A glutamate, offering both its charge and its backbone to a partner, marks this site on ArsD, the arsenical resistance operon repressor of Escherichia coli. The binder is a nanobody, and numbering runs sequentially along each chain rather than by an antibody scheme.

Target sequence: MKMLTVFDPAMCCSTGVCGSDVDQVLVNFSADVQWLKGRGVQIERYNLAHEPMSFVENEKAKAFLEASGAEGLPLLLLDGETVMAGRYPKRAELARWFGIPLEKVGLASTSCCGGKTSCC

Starting nanobody: QVQLVESGGGMVQPGGSLRLSCAASGFPVINYLMSWVRRAPGKGPEWVSTILPNSDETNYADSVKGRFTISRDNAKNTLYLQMNSLKPEDTALYYCAAVPQKGGGFHWGQGTQVTVSS

This is the structural model for those sequences.
């Protein structure tokens, strides 16, 4: 199974919830990370505020900071190769990277559930 | 041209206090994510504290919360670490680090030694 390494920008925590503040993109990504970990995927995340030396010790992350600065984060590496920078992937993108079939959420495309039908 | 110089280390007894300074040149400290990192003998680097750019937001490792305070003085372009209630476990070489926000190098200095012992 491939390994995902995530270099997060500086933040209070990586979950997207920090005191009363909520970053929904980070909440969604943290949930997707847990979904992948439940499937046995190896994932490492590093927060620049808490783990700046990890950015220096990884040659890709160090070069990225030198080129783009912290404003260019997040940086994502798949088996050590850059696959995304500047945003977090959606669940569908993660599924593609790991070869995981992505099933439709809810039900098939039988549009039968709705207000006129009080959908199921 | 960019330089970070740490100072204020020394020997102190358990329970004592020290204030570390990190004088920066070549960039304004308020515009950078600034961190203190320490390296104990025979150990890898350990993050201690961070102050965010253009903000008063600070973060601390659990091992130092309540004892250490990070701050900066923009007029002197200097980062500080106030260390109180020092323990032998705090013995380490302390570095400050600067993370560029729009590109440029990741910078750190040579460090200043803190030794806590009887």
């Amino acid at each position: 199974m491939k390994m995902l390494t995530v270099f997060d920008p500086a933040m209070c925590c990586s979950t997207g919830v920090c005191g009363s503040d909520v970053d929904q993109v980070l909440v969604n990504f943290s949930a997707d990370v847990q979904w992948l970990k439940g499937r046995g995927v190896q994932i490492e995340r590093y927060n620049l505020a808490h783990e700046p030396m990890s950015f220096v010790e990884n040659e890709k992350a160090k070069a990225f900071l030198e080129a783009s600065g912290a404003e260019g984060l997040p940086l994502l590496l798949l088996d050590g190769e850059t696959v995304m920078a500047g945003r977090y992937p959606k669940r569908a993108e993660l599924a593609r990277w790991f070869g995981i079939p992505l099933e439709k959420v809810g039900l098939a495309s039988t549009s039968c559930c709705g207000g006129k039908t009080s959908c199921c | 041209q960019v330089q970070l110089v740490e100072s204020g280390g020394g020997m102190v007894q358990p329970g004592g206090s020290l204030r570390l300074s990190c004088a920066a040149s070549g960039f304004p400290v308020i515009n950078y994510l600034m961190s203190w990192v320490r390296r104990a003998p025979g150990k890898g680097p350990e993050w201690v504290s961070t102050i965010l750019p253009n903000s008063d937001e600070t973060n601390y490792a659990d091992s130092v919360k309540g004892r250490f305070t990070i701050s900066r003085d923009n007029a002197k372009n200097t980062l500080y670490l106030q260390m109180n209630s020092l323990k032998p476990e705090d013995t380490a070489l302390y570095y400050c680090a600067a993370v560029p926000q729009k590109g440029g190098g990741f910078h750190w200095g040579q460090g200043t030694q803190v030794t806590v012992s009887s």

All structures and binding effects here are computed estimates that only experiments could confirm.

That glutamate, target Glu71, forms a salt bridge with binder Lys102 in CDR3. The same loop makes backbone hydrogen bonds to target Glu66, Ala70 and Glu71, and sets Phe106 against target Pro52, Val56 and Leu65. Binder Trp47 and Thr50 bond to the backbone of target Ala49. Each variant is compared with the baseline, the best design so far.

With T50M and N59A included in CDR2, the binder is predicted to track the baseline closely. Methionine lacks threonine's hydroxyl and loses the bond to target Ala49, but packs against Ala49 and Cys12. Binder position 59 trades target His50 for Cys12. New packing may offset the losses, and neither substitution is kept.

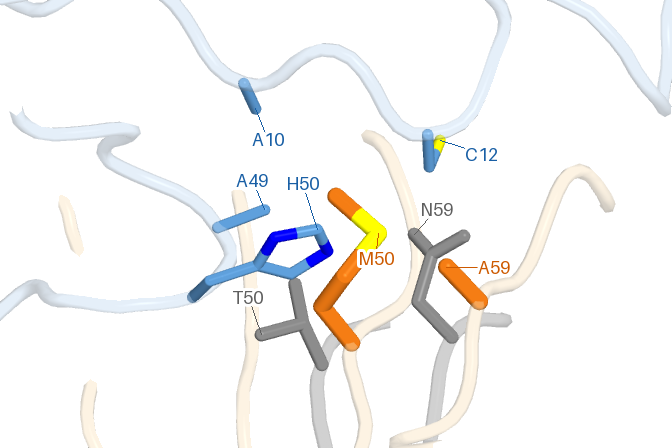
T50M and N59A, with old side chains gray and new ones orange, beside target Cys12, Ala49 and His50 in blue. Throughout, dashed lines are the polar contacts of just the one model drawn; the discussion ignores those that don't recur across predictions.

If the binder undergoes K102R, its complex is expected to form as readily as before. Arginine preserves both the packing and the salt bridge with target Glu71, as suits another long, positive side chain. Lysine stays.

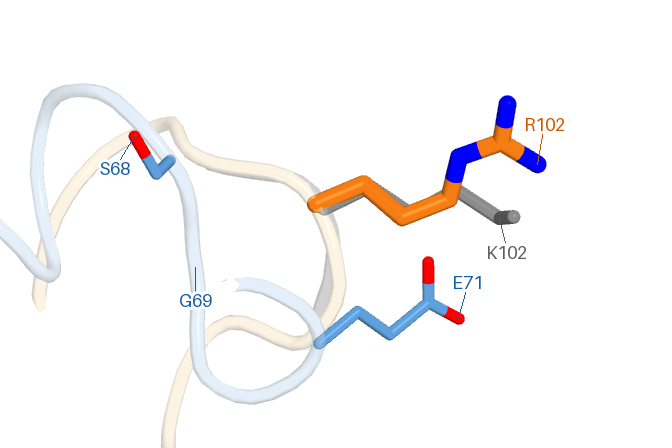
K102R beside target Ser68, Gly69 and Glu71.

In this binder, G104N does not appreciably alter predicted binding. Asparagine keeps the backbone bond to target Glu66, which needs no side-chain atoms. Binder Gly105 gains hydrogen bonds while Lys102 loses its salt bridge, and the baseline stands.

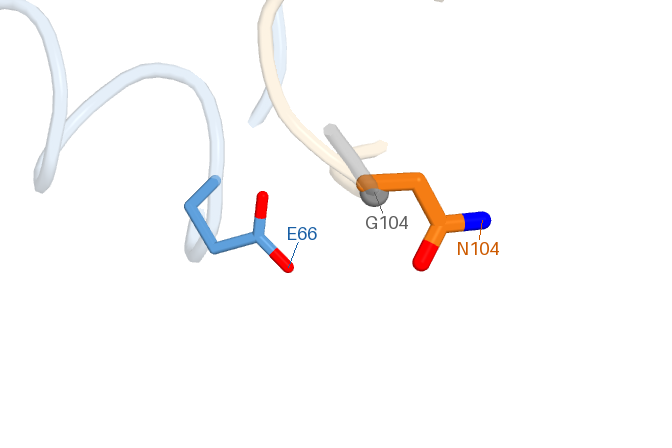
G104N beside target Glu66.

The paired Q101H and G105H change hurts predicted binding. Originally, binder Gln101 bonds to the backbone of target Ala70 and Glu71, while Gly105 only grazes target Glu66. Two rings may crowd CDR3, but the variant cannot be placed reliably, so contacts offer no explanation. Both substitutions are dropped.

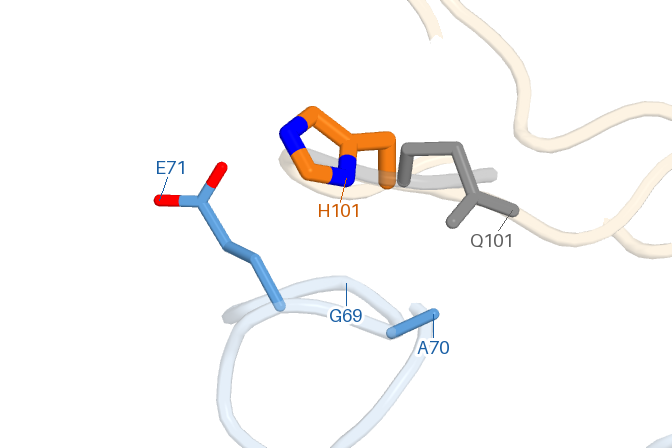
Q101H beside target Gly69, Ala70 and Glu71.

Swapped into the baseline, L33Y is predicted to impair binding. This CDR1 leucine rests against target Leu48, a natural hydrophobic pairing. Tyrosine may be too bulky there, although no dependable model of the complex emerges to show it. Leucine stays.

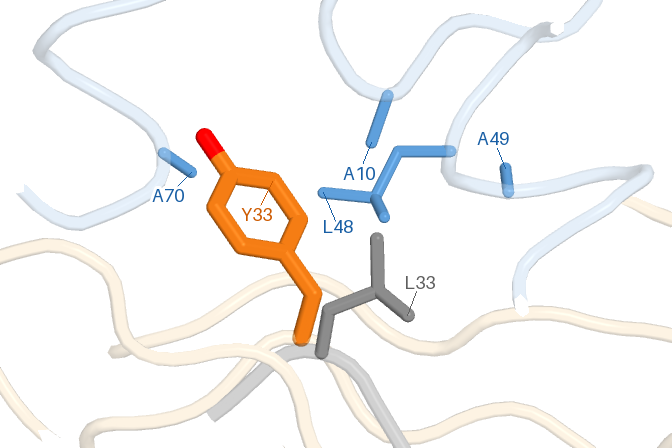
L33Y among target Ala10, Leu48, Ala49 and Ala70.

The G104Y variant's computed affinity probably stays level with the baseline. Tyrosine loses glycine's backbone bond to target Glu66 and only brushes Leu65 and Glu66. Binder Gln101 also loses its backbone bonds, while Pro100 gains packing that may compensate. The substitution is not kept.

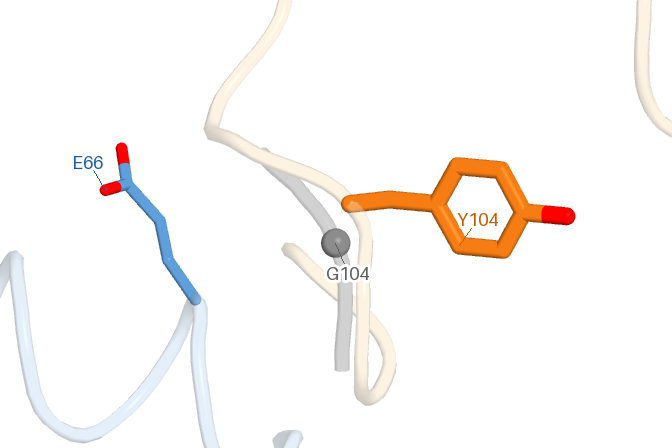
G104Y beside target Glu66.

As long as Q101H and F106Q are included, the binder is expected to underperform the baseline. Polar glutamine plausibly suits target Pro52, Val56 and Leu65 less well than phenylalanine does. Yet the variant has no trustworthy placement, and Q101H also appears in the earlier unfavorable pair, so F106Q cannot be singled out. Neither is retained.

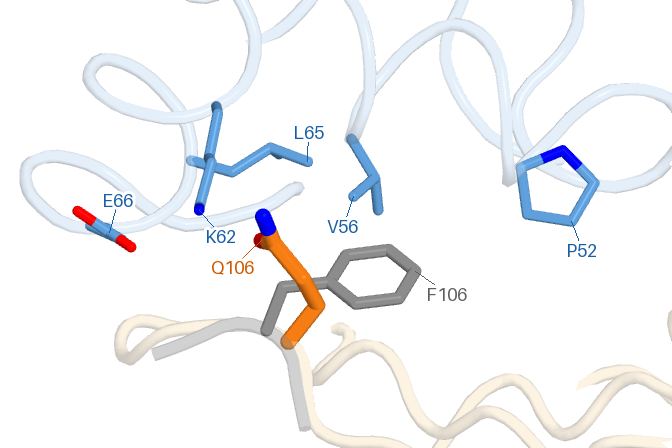
F106Q among target Pro52, Val56 and Leu65.

If the binder undergoes E57D, the modelled complex forms about as readily. This CDR2 glutamate scarcely reaches target Cys12, and the shorter aspartate lies against target Thr15 instead. Shifting a peripheral contact while conserving charge seems to matter little, and glutamate stays.

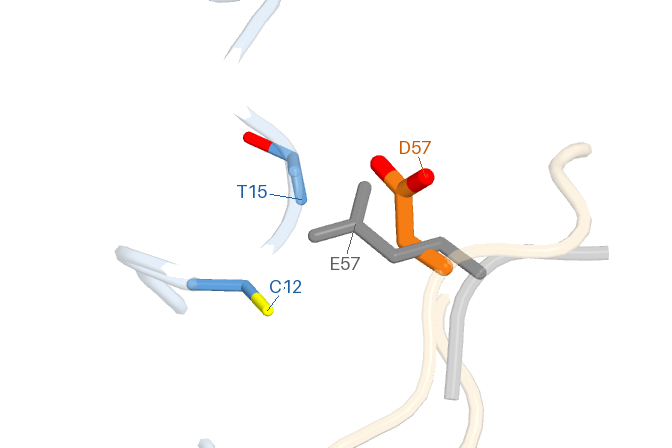
E57D near target Cys12 and Thr15.

In this binder, L52M with K102D leaves predicted binding about the same. Asp102 replaces the salt bridge with a like charge near target Glu71, which should be unfavorable. However, binder position 52 goes from grazing target Ala10 to packing against Cys12, and binder Arg39 gains a salt bridge with target Glu57. Either these compensate or the original bridge contributes little. The baseline stands.

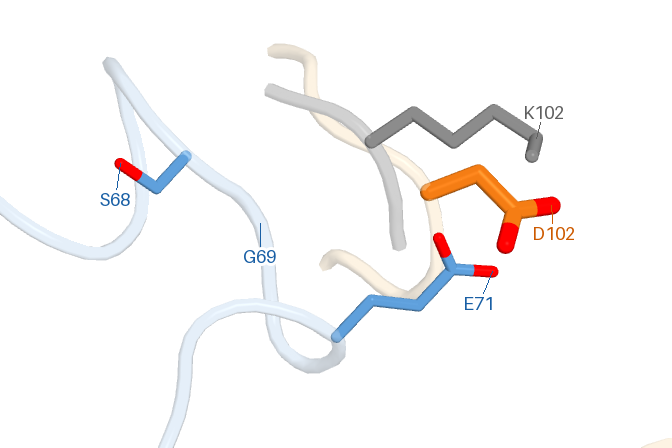
K102D beside target Ser68, Gly69 and Glu71.

The P100G change greatly helps predicted binding and enters the baseline. Glycine keeps proline's backbone bond to target Ala70, and the gains appear farther along CDR3: binder Gly105 bonds to the backbone of target Leu65, and binder Phe106 reaches target Phe55. Proline's ring restricts the backbone, so removing it probably lets the loop settle more closely. A substitution can thus act through its neighbors.

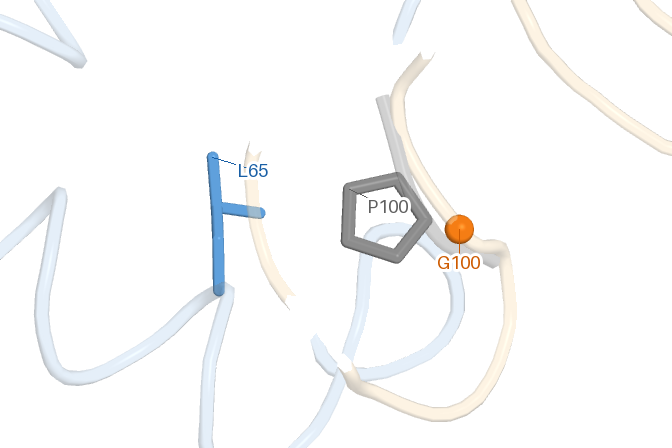
P100G near target Leu65.

Swapped into this baseline, S35V and Q101M boost predicted binding, and both are carried forward. In CDR1, Ser35 has no lasting target contact, whereas valine lightly touches target Pro52. Met101 keeps glutamine's backbone bonds and its packing against target Glu71, and adds packing against Ala70. Both bring nonpolar surface to nonpolar partners, but their shares cannot be separated here.

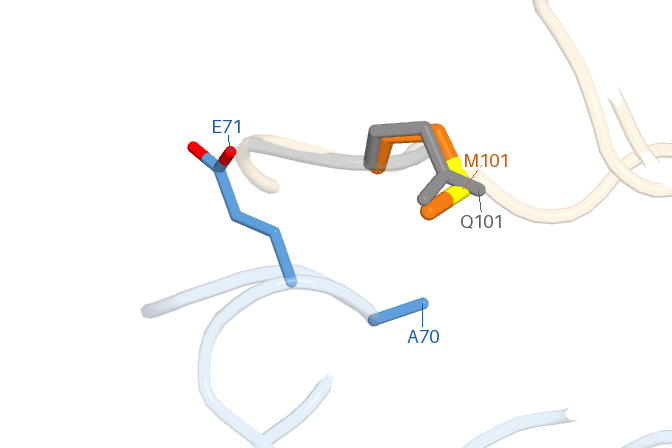
Q101M beside target Ala70 and Glu71.

The G104R variant's predicted affinity probably stays level with the baseline. Arginine forms no salt bridge with target Glu66 and loses the backbone bond to it. Binder Met101 also loses its backbone bonds, perhaps offset by new packing from binder Leu33 and Val99. Glycine stays.

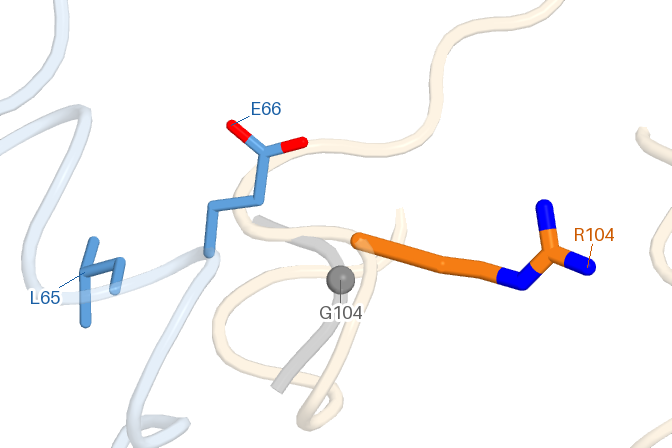
G104R beside target Leu65 and Glu66.

With G104L included, the binder is expected to underperform the baseline slightly. Leucine retains the backbone bond to target Glu66, and binder Leu33 gains contact with target Ala10, so the contacts do not explain the small decline. The substitution is dropped.

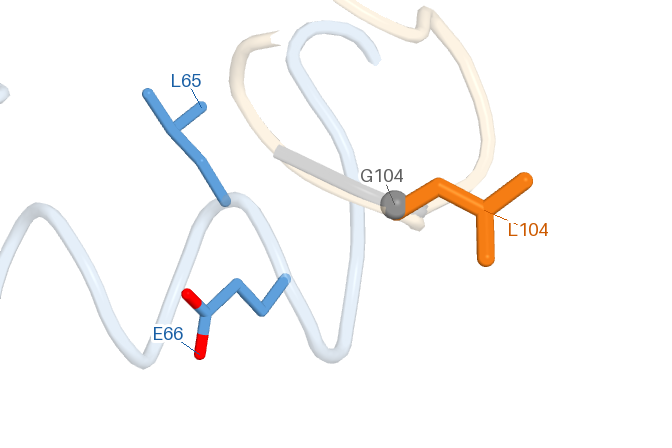
G104L beside target Leu65 and Glu66.

If the binder undergoes E57S and G104K, its complex is predicted to form as readily as the baseline's. Ser57 gives up a faint contact with target Cys12. Lys104 resembles arginine: backbone bonds from binder positions 101 and 104 disappear, while binder Leu33 and Leu52 gain packing. Neither substitution is kept.

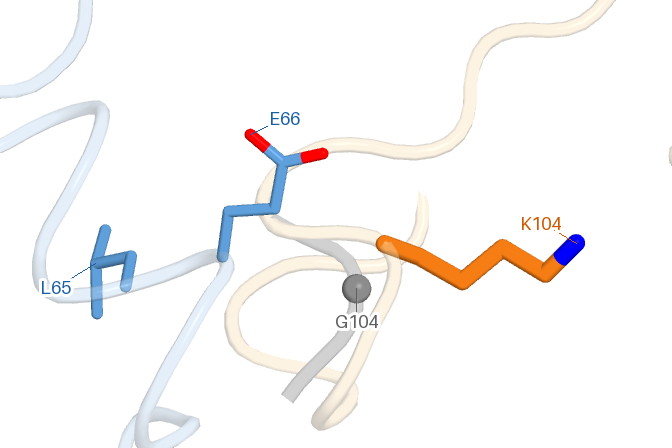
G104K beside target Leu65 and Glu66.

In this binder, M101K sharply reduces predicted binding. Lysine might seem a good partner for target Glu71, but it only skims that residue and loses methionine's packing and backbone bonds. The loop appears to shift: binder Gly103 now bonds to target Glu66 and Ala67, while binder Lys102 loses its salt bridge and Gly105 its bond to target Leu65. A charge probably fits poorly where methionine sits, and methionine stays.

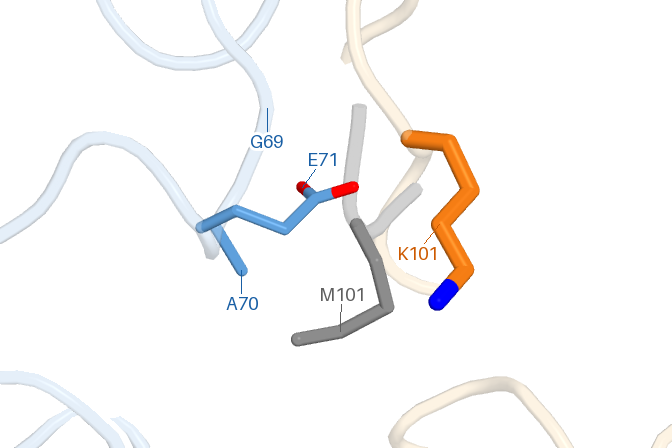
M101K beside target Gly69, Ala70 and Glu71.

The N59L change slightly helps predicted binding and joins the baseline. Asparagine packs against and hydrogen-bonds to target His50, whereas leucine only brushes Met11, Ala49 and His50. Binder Leu33 gains packing against target Ala10, but it also does so with G104L, so the contacts leave this gain largely unexplained.

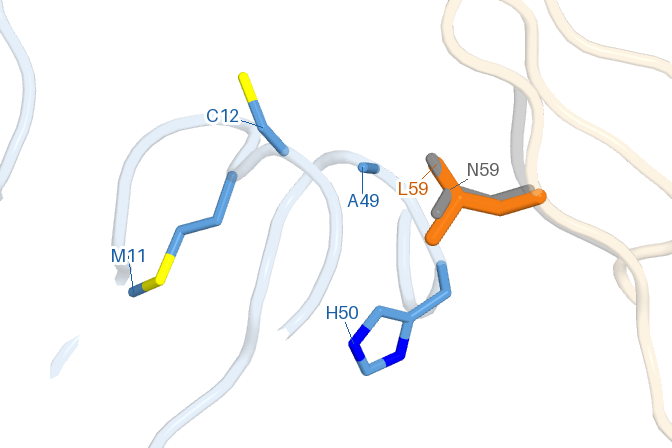
N59L among target Met11, Cys12, Ala49 and His50.

Swapped into the baseline, the M101Q reversion does not appreciably alter predicted binding. Glutamine keeps the backbone bonds to target Ala70 and Glu71, though packing against Ala70 is lost. Methionine therefore seems dispensable in this background, which hints, without proving, that S35V contributes to the earlier joint gain. The baseline keeps Met101.

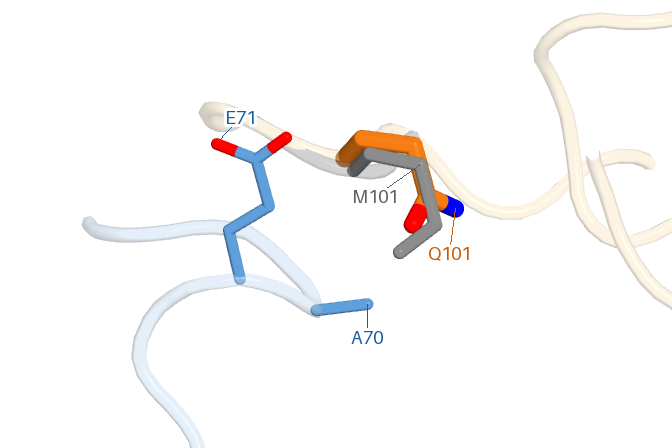
M101Q beside target Ala70 and Glu71.

The best design overall carries S35V, N59L, P100G and Q101M. It is predicted to bind far better than the starting nanobody, with a confidently modelled interface.

Final sequence: QVQLVESGGGMVQPGGSLRLSCAASGFPVINYLMVWVRRAPGKGPEWVSTILPNSDETLYADSVKGRFTISRDNAKNTLYLQMNSLKPEDTALYYCAAVGMKGGGFHWGQGTQVTVSS

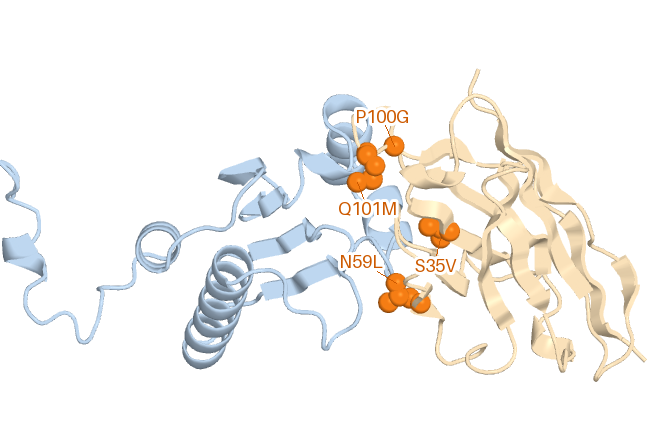
The final complex, with the target pale blue, the binder pale orange and the side chains that differ from the start as orange spheres.

Against this target, the predictions favor a CDR3 that pairs backbone to backbone with target Leu65, Glu66, Ala70 and Glu71. Glycine at binder position 100 gives the clearest gain, and position 101 suits a flexible, uncharged side chain such as methionine or glutamine. Lysine or arginine at 102 pairs with target Glu71, though that bridge appears replaceable. Position 104 accepts several side chains, but none tried improves on glycine.

Around this loop, the favored design is largely hydrophobic. Binder Phe106 covers target Pro52, Phe55, Val56 and Leu65, binder Leu33 meets target Ala10 and Leu48, and framework Val37, Pro45 and Trp108 gather around target Met53. Binder Trp47 and Thr50 supply hydrogen bonds to target Ala49, while Val35 and Leu59 make light nonpolar contact. The predictions argue against proline at binder position 100, lysine at 101, tyrosine at 33 and, mildly, leucine at 104, and against histidine at 101 combined with either histidine at 105 or glutamine at 106.